# Reading a nanobody's interface with a DUF721 protein

The target, a bacterial DUF721 domain-containing protein: MEKLNQSIKTLLNNHGLEKGVQQNTAVVVWDAVVGEKVSQNTKPISVEHGVITVSVSNPTWRQELLFKQQDIIKQLNNKLGKNTIKEIRFI

The starting nanobody: QVQLVESGGGLAQAGGSLRLSCAASGRTFSSYSMAWFRQPPGKEREFVAAGGDAGQPPYYADSVKGRFTISRDNAKNTVYLQMNSLKPEDTAVYYCAATSGIGWSHEDFYDYWGQGTQVTVSS

Modelled complex:
Amino acid sequence: MEKLNQSIKTLLNNHGLEKGVQQNTAVVVWDAVVGEKVSQNTKPISVEHGVITVSVSNPTWRQELLFKQQDIIKQLNNKLGKNTIKEIRFI
Amino acid sequence: QVQLVESGGGLAQAGGSLRLSCAASGRTFSSYSMAWFRQPPGKEREFVAAGGDAGQPPYYADSVKGRFTISRDNAKNTVYLQMNSLKPEDTAVYYCAATSGIGWSHEDFYDYWGQGTQVTVSS
């Protein structure tokens, strides 16, 4: 079972499927990191090459999120268990 | 839902100390980030302090850095603000605030608020 399980993980990584699962997990953990009020007013759109793109409608919120960007990245990666996110892009 | 009640406000002399308490009731206290804000007379409400939990070091407004200390006691569902070296400009109504997730320095990010406690510092 262990040998088969390891082969499956290797196959997923080699074909990029593990990355897609990690990116979806990063979107889900966004809500946990920023909290309910912020998550209701932000929208994670995508994760590509370690960059999470987040839509933010309120300019005041954009400024605060930018101010806290490094803390948010740290907490996202802490919940992911690895350094997956390198940058947040606010649009 | 979370209910917050501040206490410990009152009169102090310049250079003195006060300790504010914010008791939280309701669901899961440990999953909330807590902050202190204040509203000086005739001014907008402003950030004072936040953090101090396992995931976030405490951080402070520049005007109180080195003088105020935020702390929490999860067993008592209480957050504290130790206010030392008080100045007359610290006179304000002090509010406790709570939100899920990480703490923030802008009041718009907080879901729950206490009623406030008055702090008056005389020279």

The site is mostly helical and draws on two stretches of the target, A32 to V38 and T60 to Q75. The binder meets it chiefly through CDR3, with W104 lying among target V34, V38, E64, L65, K68 and I72, while CDR2 reaches target K68 and Q75. Numbering is sequential along each chain and follows no antibody scheme.

All structures and binding changes here are computed rather than measured. Each variant mutates the best binder so far, called the parent sequence, and is compared with it.

## CDR3 and its neighbor Y59

Problem: The backbone of binder G103 hydrogen-bonds to target K68. Does G103->P disrupt association?

Solution: No, association is predicted to improve, and this variant becomes the parent sequence. The bond survives, binder I102 gains contact with target K68, and binder D111 trades packing against target K37 for a bond to its backbone. Proline may stiffen the loop in a useful shape.

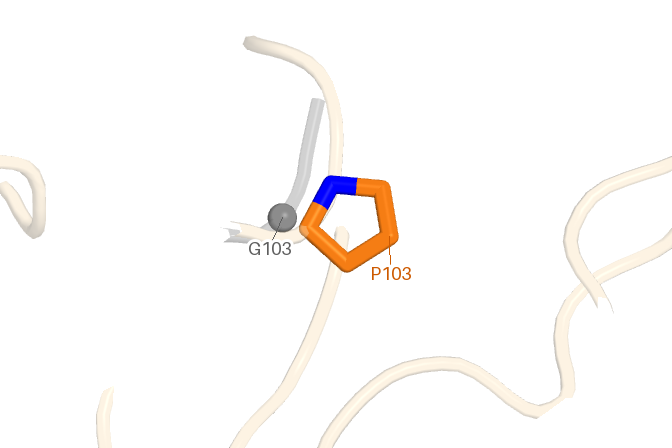
G103->P, with no target residue near enough to draw; close-ups show old side chains in gray, new ones in orange and target residues in blue. Each close-up shows one of several predicted models, with close polar atoms joined by dashes; the text goes by what most predictions agree on, which may be fewer bonds.

Problem: Binder Y59 grazes target K68, and binder D108 rests against target W61. Which binds more strongly, Y59->E/D108->I or the parent sequence?

Solution: The parent sequence is predicted to, and it stays. E59 forms a salt bridge with target K68 and I108 still meets target W61, but binder I102 and F109 lose target K68 and L65, respectively. The new charge pair apparently cannot offset the losses.

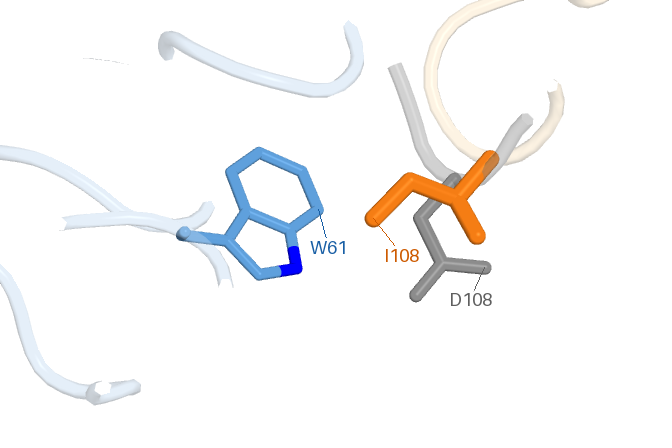
D108->I beside target W61.

Problem: Binder S100 lightly touches target A32, G35 and E36, while binder S105 bonds to target E64 through both backbone and side chain. Can we order S100->F/S105->K without worrying about binding?

Solution: No, predicted binding drops sharply, and the binder cannot be placed reliably. Lysine might seem a natural partner for glutamate, but either bulky replacement could crowd a spot that suits serine.

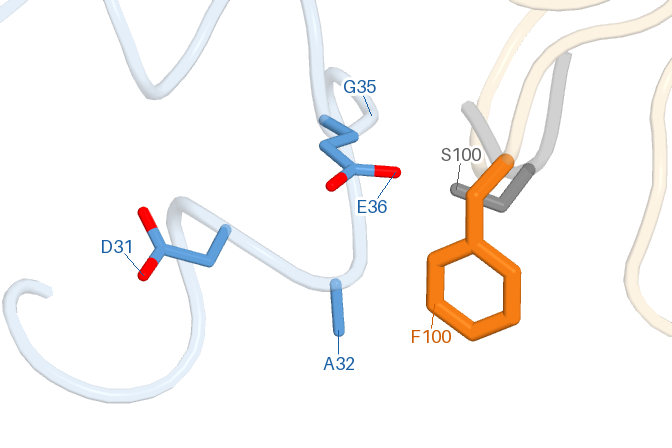
S100->F with target D31, A32, G35 and E36.

Problem: Binder F109 sits against target V38, W61, E64 and L65, and binder Y112 brushes target E36. Is F109->W/Y112->H better, worse or a tie?

Solution: Worse, by prediction. W109 keeps the same partners, H112 has no steady contact, and binder I102 and D111 give up the contacts they gained with proline. The larger ring may shift the loop, though either mutation could be responsible.

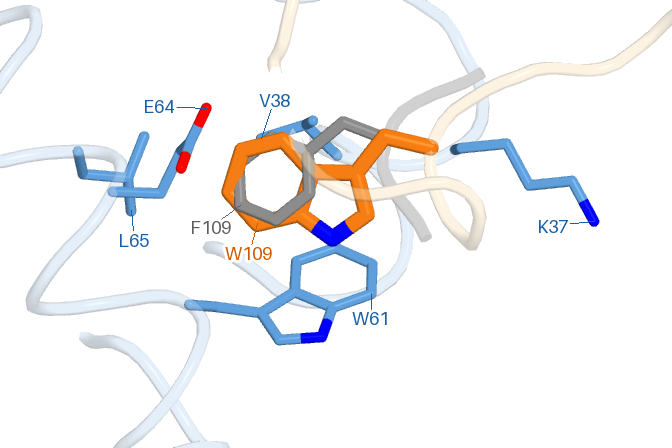
F109->W among target K37, V38, W61, E64 and L65.

Problem: Binder S100 skims target A32, G35 and E36, and binder D108 leans on target W61. Does S100->T/D108->E disrupt association?

Solution: Yes, modelled association weakens. T100 bonds to the backbone of target E36 and E108 to target W61, yet binder F109 loses target L65 and binder D111 loses its bond to target K37. The new hydrogen bonds may come at the expense of the neighboring fit.

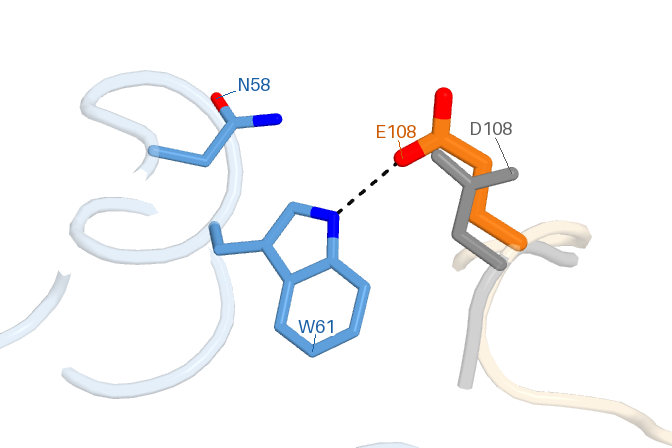
D108->E near target N58 and W61.

## The hydrophobic residues of CDR3

Problem: Binder W104 bonds to the backbone of target V34 and nestles among target V34, V38, E64, L65, K68 and I72. How does W104->F rank against the parent sequence?

Solution: The parent sequence is expected to bind more strongly. F104 loses the hydrogen bond and the packing with target V34 and I72, while binder H106 and F109 lose some packing too. Phenylalanine's ring has no hydrogen-bond donor, which this pocket seems to want.

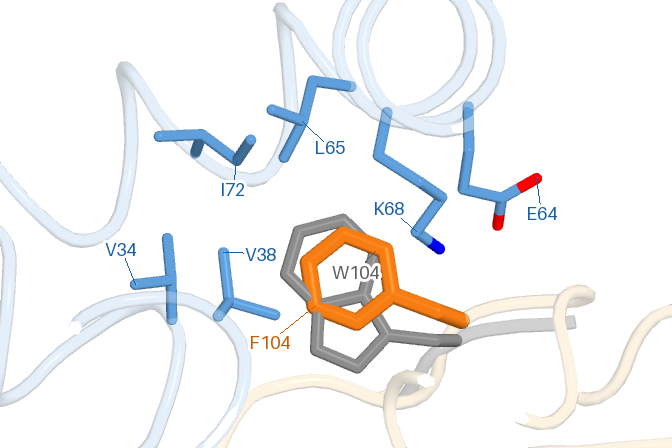
W104->F among target V34, V38, E64, L65, K68 and I72.

Problem: Binder F109 covers target V38, W61, E64 and L65, while binder Y110 just reaches target K37. Is F109->Y/Y110->N safe to order?

Solution: No, a large loss of binding is predicted, with no trustworthy pose. Both mutations add polarity, and a hydroxyl at 109 may be costly to bury, but there are no contacts to confirm that.

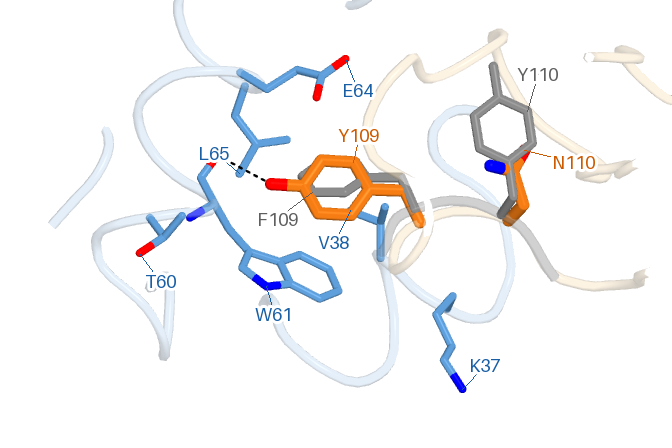
F109->Y/Y110->N with target K37, V38, T60, W61, E64 and L65.

Problem: Binder I102 pairs backbone to backbone with target V33 and contacts target V33, K68 and Q75, while binder F109 occupies the patch around target W61. Which tag fits I102->L/F109->I: better, worse or tie?

Solution: Worse, by a wide computed margin, and the binding mode becomes uncertain. Both positions remain hydrophobic, so shape probably matters at one or both.

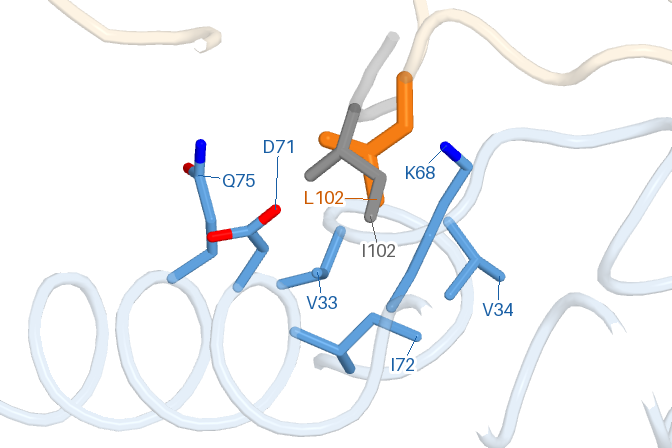
I102->L with target V33, V34, K68, D71, I72 and Q75.

Problem: Take binder I102 alone, with its backbone bond to target V33 and the same packing. Does I102->P disrupt association?

Solution: Yes, severely in the prediction, and no dependable complex emerges. Proline has no backbone NH and restricts the chain's angles, either of which could spoil the pairing with target V33.

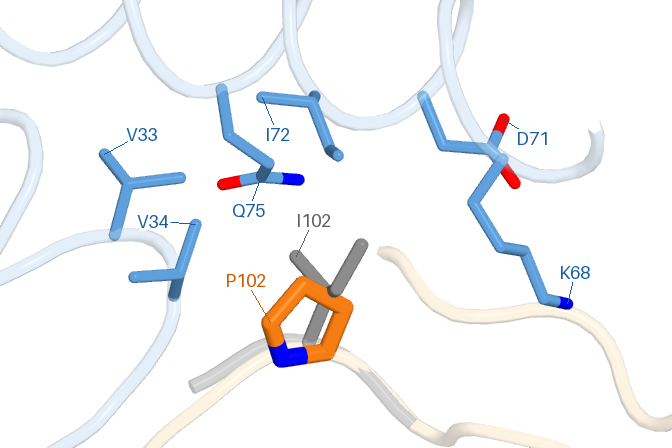
I102->P with target V33, V34, K68, D71, I72 and Q75.

## CDR2 and the center of CDR3

Problem: Binder Q56 grazes target Q75, and binder W104 fills its pocket while bonding to the backbone of target V34. Which binds more strongly, Q56->F/W104->Y or the parent sequence?

Solution: The variant is predicted to be stronger, and both mutations carry forward. F56 lies against target D71 and Q75, and binder H106 gains target T60. Y104 contacts target V38, E64 and K68 and keeps the bond to target V34. Its hydroxyl plausibly supplies the donor that phenylalanine lacks, though the gain cannot be assigned to either mutation alone.

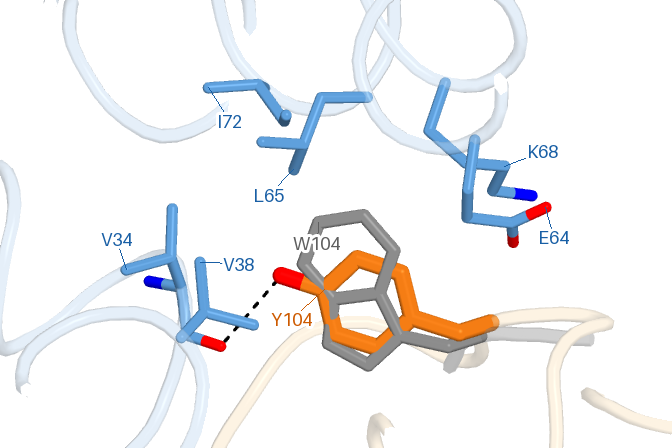
W104->Y among target V34, V38, E64, L65, K68 and I72.

Problem: Binder I102 now contacts target K68 and I72 while pairing with target V33, and binder S105 bonds to target E64. Can we order I102->R/S105->D without risking binding?

Solution: No, binding is expected to fall steeply, and the pose is unresolved. Arginine would bring positive charge near target K68, and aspartate negative charge near target E64, so repulsion is plausible at both.

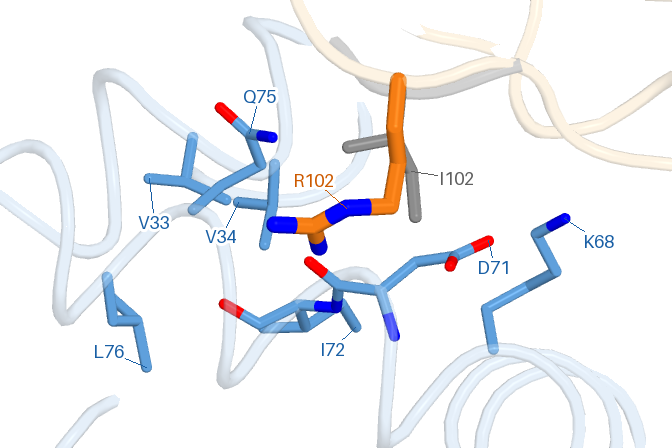
I102->R, laid onto the parent's pose, with nearby target residues including V33, K68, D71 and I72.

Problem: Binder F56 rests on target D71 and Q75, and binder G101 skims target V33, V34 and G35. Is F56->M/G101->E better, worse or a tie?

Solution: Much worse, as modelled, with no credible placement. Glycine may let the loop approach where a side chain would interfere, although losing the ring at 56 could also contribute.

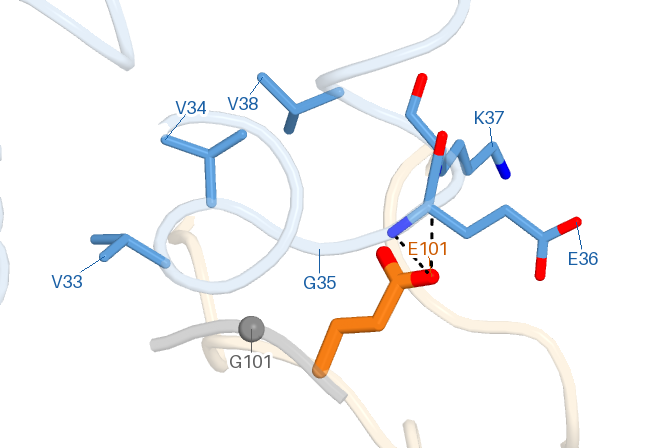
G101->E beside target V33 through V38.

Problem: Binder Y59 brushes target F67 and K68, and binder S100 now bonds to the backbone of target E36. Does Y59->S/S100->V disrupt association?

Solution: Yes, predicted association suffers. S59 only grazes target K68 and V100 only target G35, though binder I102 gains target D71. Valine lacks a hydroxyl, so the lost bond is one likely cost.

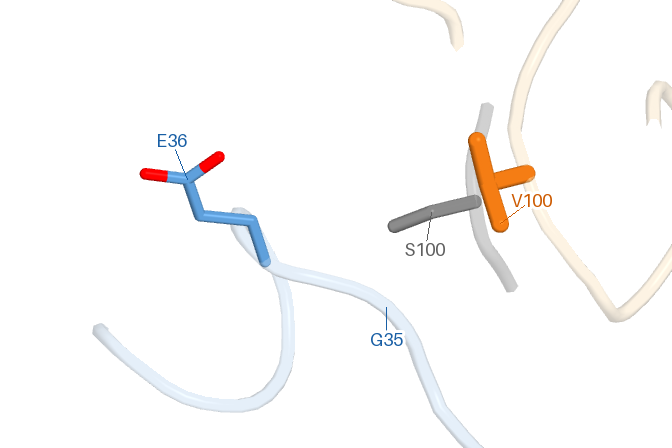
S100->V beside target G35 and E36.

Problem: Binder I102 and Y104 hydrogen-bond to the backbones of target V33 and V34, respectively. Where does I102->L/Y104->W rank against the parent sequence?

Solution: Below it in computed binding. L102 contacts target V33, D71 and I72, and W104 packs more broadly than tyrosine, but both bonds disappear. Broader packing seems a poor substitute for them.

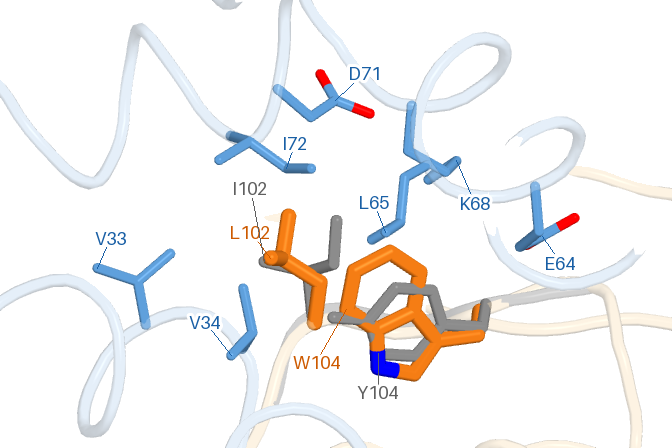
I102->L/Y104->W with target residues including V33, V34, K68 and I72.

## The flanks of the site

Problem: Binder D108 lies against target W61, and binder F109 against target V38, W61, E64 and L65. Can D108->M/F109->Y be ordered without concern?

Solution: No, binding is predicted to drop. M108 keeps target W61 and Y109 bonds to that residue's backbone, but Y109 loses target L65, and binder H106 loses target T60 and E64. Accommodating the pair may displace this part of the loop.

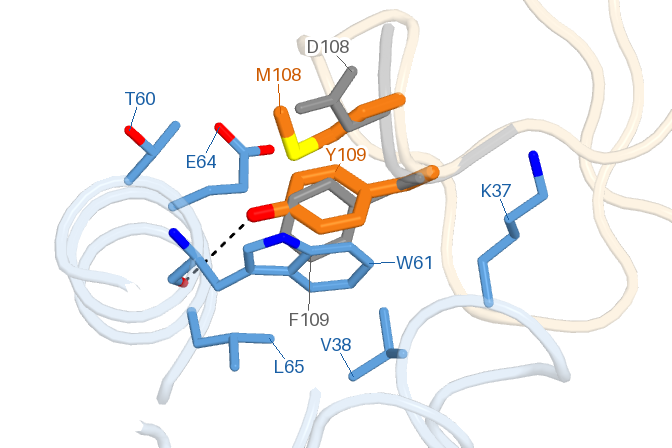
D108->M/F109->Y with target K37, V38, T60, W61, E64 and L65.

Problem: Binder S100 hydrogen-bonds to the backbone of target E36. How would you tag S100->T alone: better, worse or tie?

Solution: A predicted tie, so the parent sequence stays. Threonine keeps a hydroxyl and the bond. This hints that D108->E is the costly half of the earlier S100->T/D108->E variant, although the parent sequences differ.

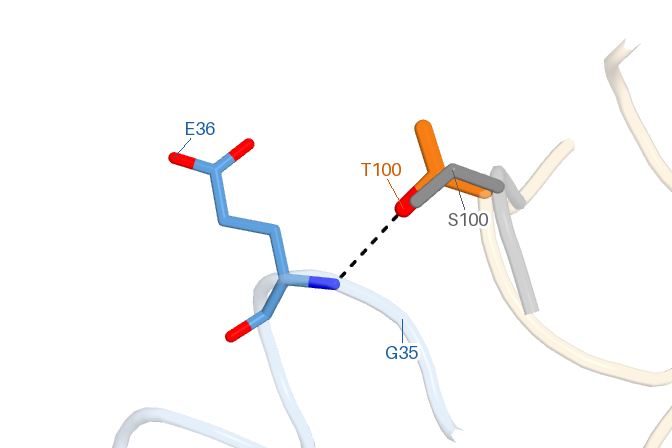
S100->T beside target G35 and E36.

Problem: Binder G101 lightly touches target V33 through G35, and binder I102 pairs with target V33 while contacting target K68 and I72. Does G101->I/I102->M disrupt association?

Solution: Yes, modelled association is greatly weakened. I101 meets target A32 and V33, and M102 meets target K68, D71 and I72, but the backbone pairing is gone. Added bulk may hold the two backbones apart.

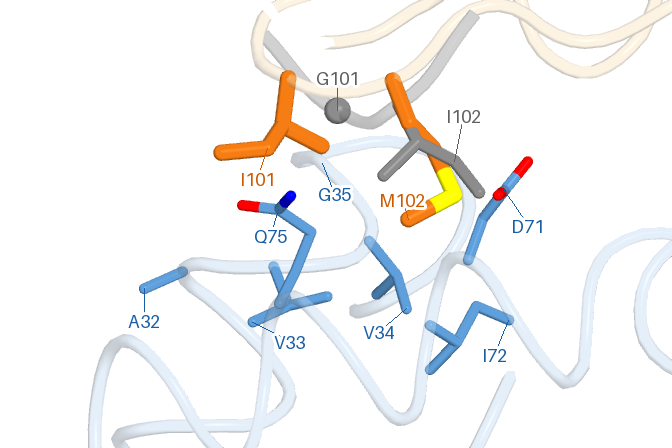
G101->I/I102->M with target A32 through G35, D71, I72 and Q75.

Problem: Binder G55 just reaches target K74, and binder F109 contacts target V38, W61, E64 and L65. Which binds more strongly, G55->E/F109->L or the parent sequence?

Solution: The variant appears stronger in the prediction and is kept. E55 grazes target Q75, and L109 retains target V38, W61 and E64. Binder D108 gains a backbone bond to target K37, while binder Y104 loses target K68. Leucine may let the loop settle differently, but the contacts do not separate the two mutations' effects.

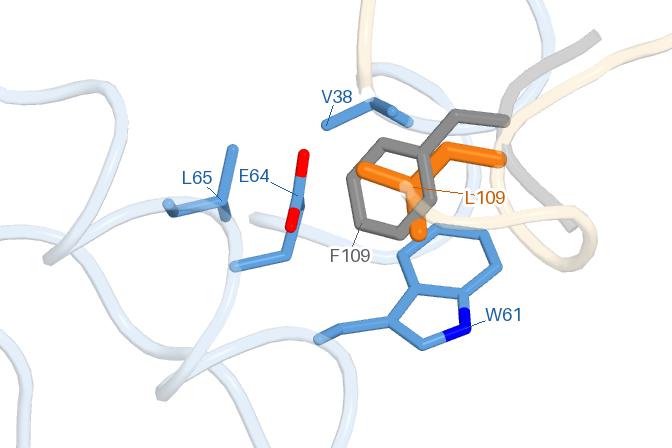
F109->L among target V38, W61, E64 and L65.

## The whole interface

The best design overall carries G55->E/Q56->F/G103->P/W104->Y/F109->L: QVQLVESGGGLAQAGGSLRLSCAASGRTFSSYSMAWFRQPPGKEREFVAAGGDAEFPPYYADSVKGRFTISRDNAKNTVYLQMNSLKPEDTAVYYCAATSGIPYSHEDLYDYWGQGTQVTVSS

Its predicted binding is far better than the starting nanobody's, with moderate confidence in the modelled interface.

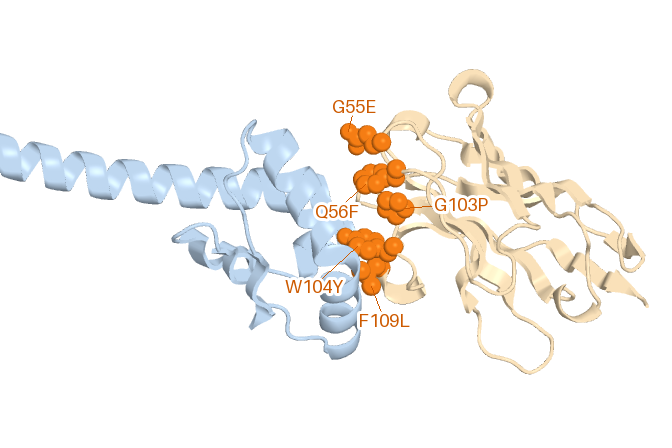
The final complex, with the target in pale blue, the binder in pale orange and side chains that differ from the start as orange spheres.

What does this target want? The predictions favor a CDR3 that hydrogen-bonds along the target's backbone. That means serine or threonine at binder 100 for target E36, isoleucine at 102 pairing with target V33, and an aromatic donor such as tyrosine at 104 for target V34. Glycine at 101 and proline at 103 appear to support this arrangement, and proline is the only gain shown by a single mutation.

Evidence from paired mutations also favors binder S105 facing target E64, aspartate at 108 and leucine at 109 against target W61, and aromatic rings at 56 and 59 toward target Q75 and K68.

The predictions argue against replacing binder I102, adding bulk at 101, putting charge at 105 or removing the donor at 104. Variants with tryptophan, tyrosine or isoleucine at 109 also fare poorly, though each carries a second mutation. Above all, they disfavor extra packing that comes at the cost of hydrogen bonds to the target's backbone.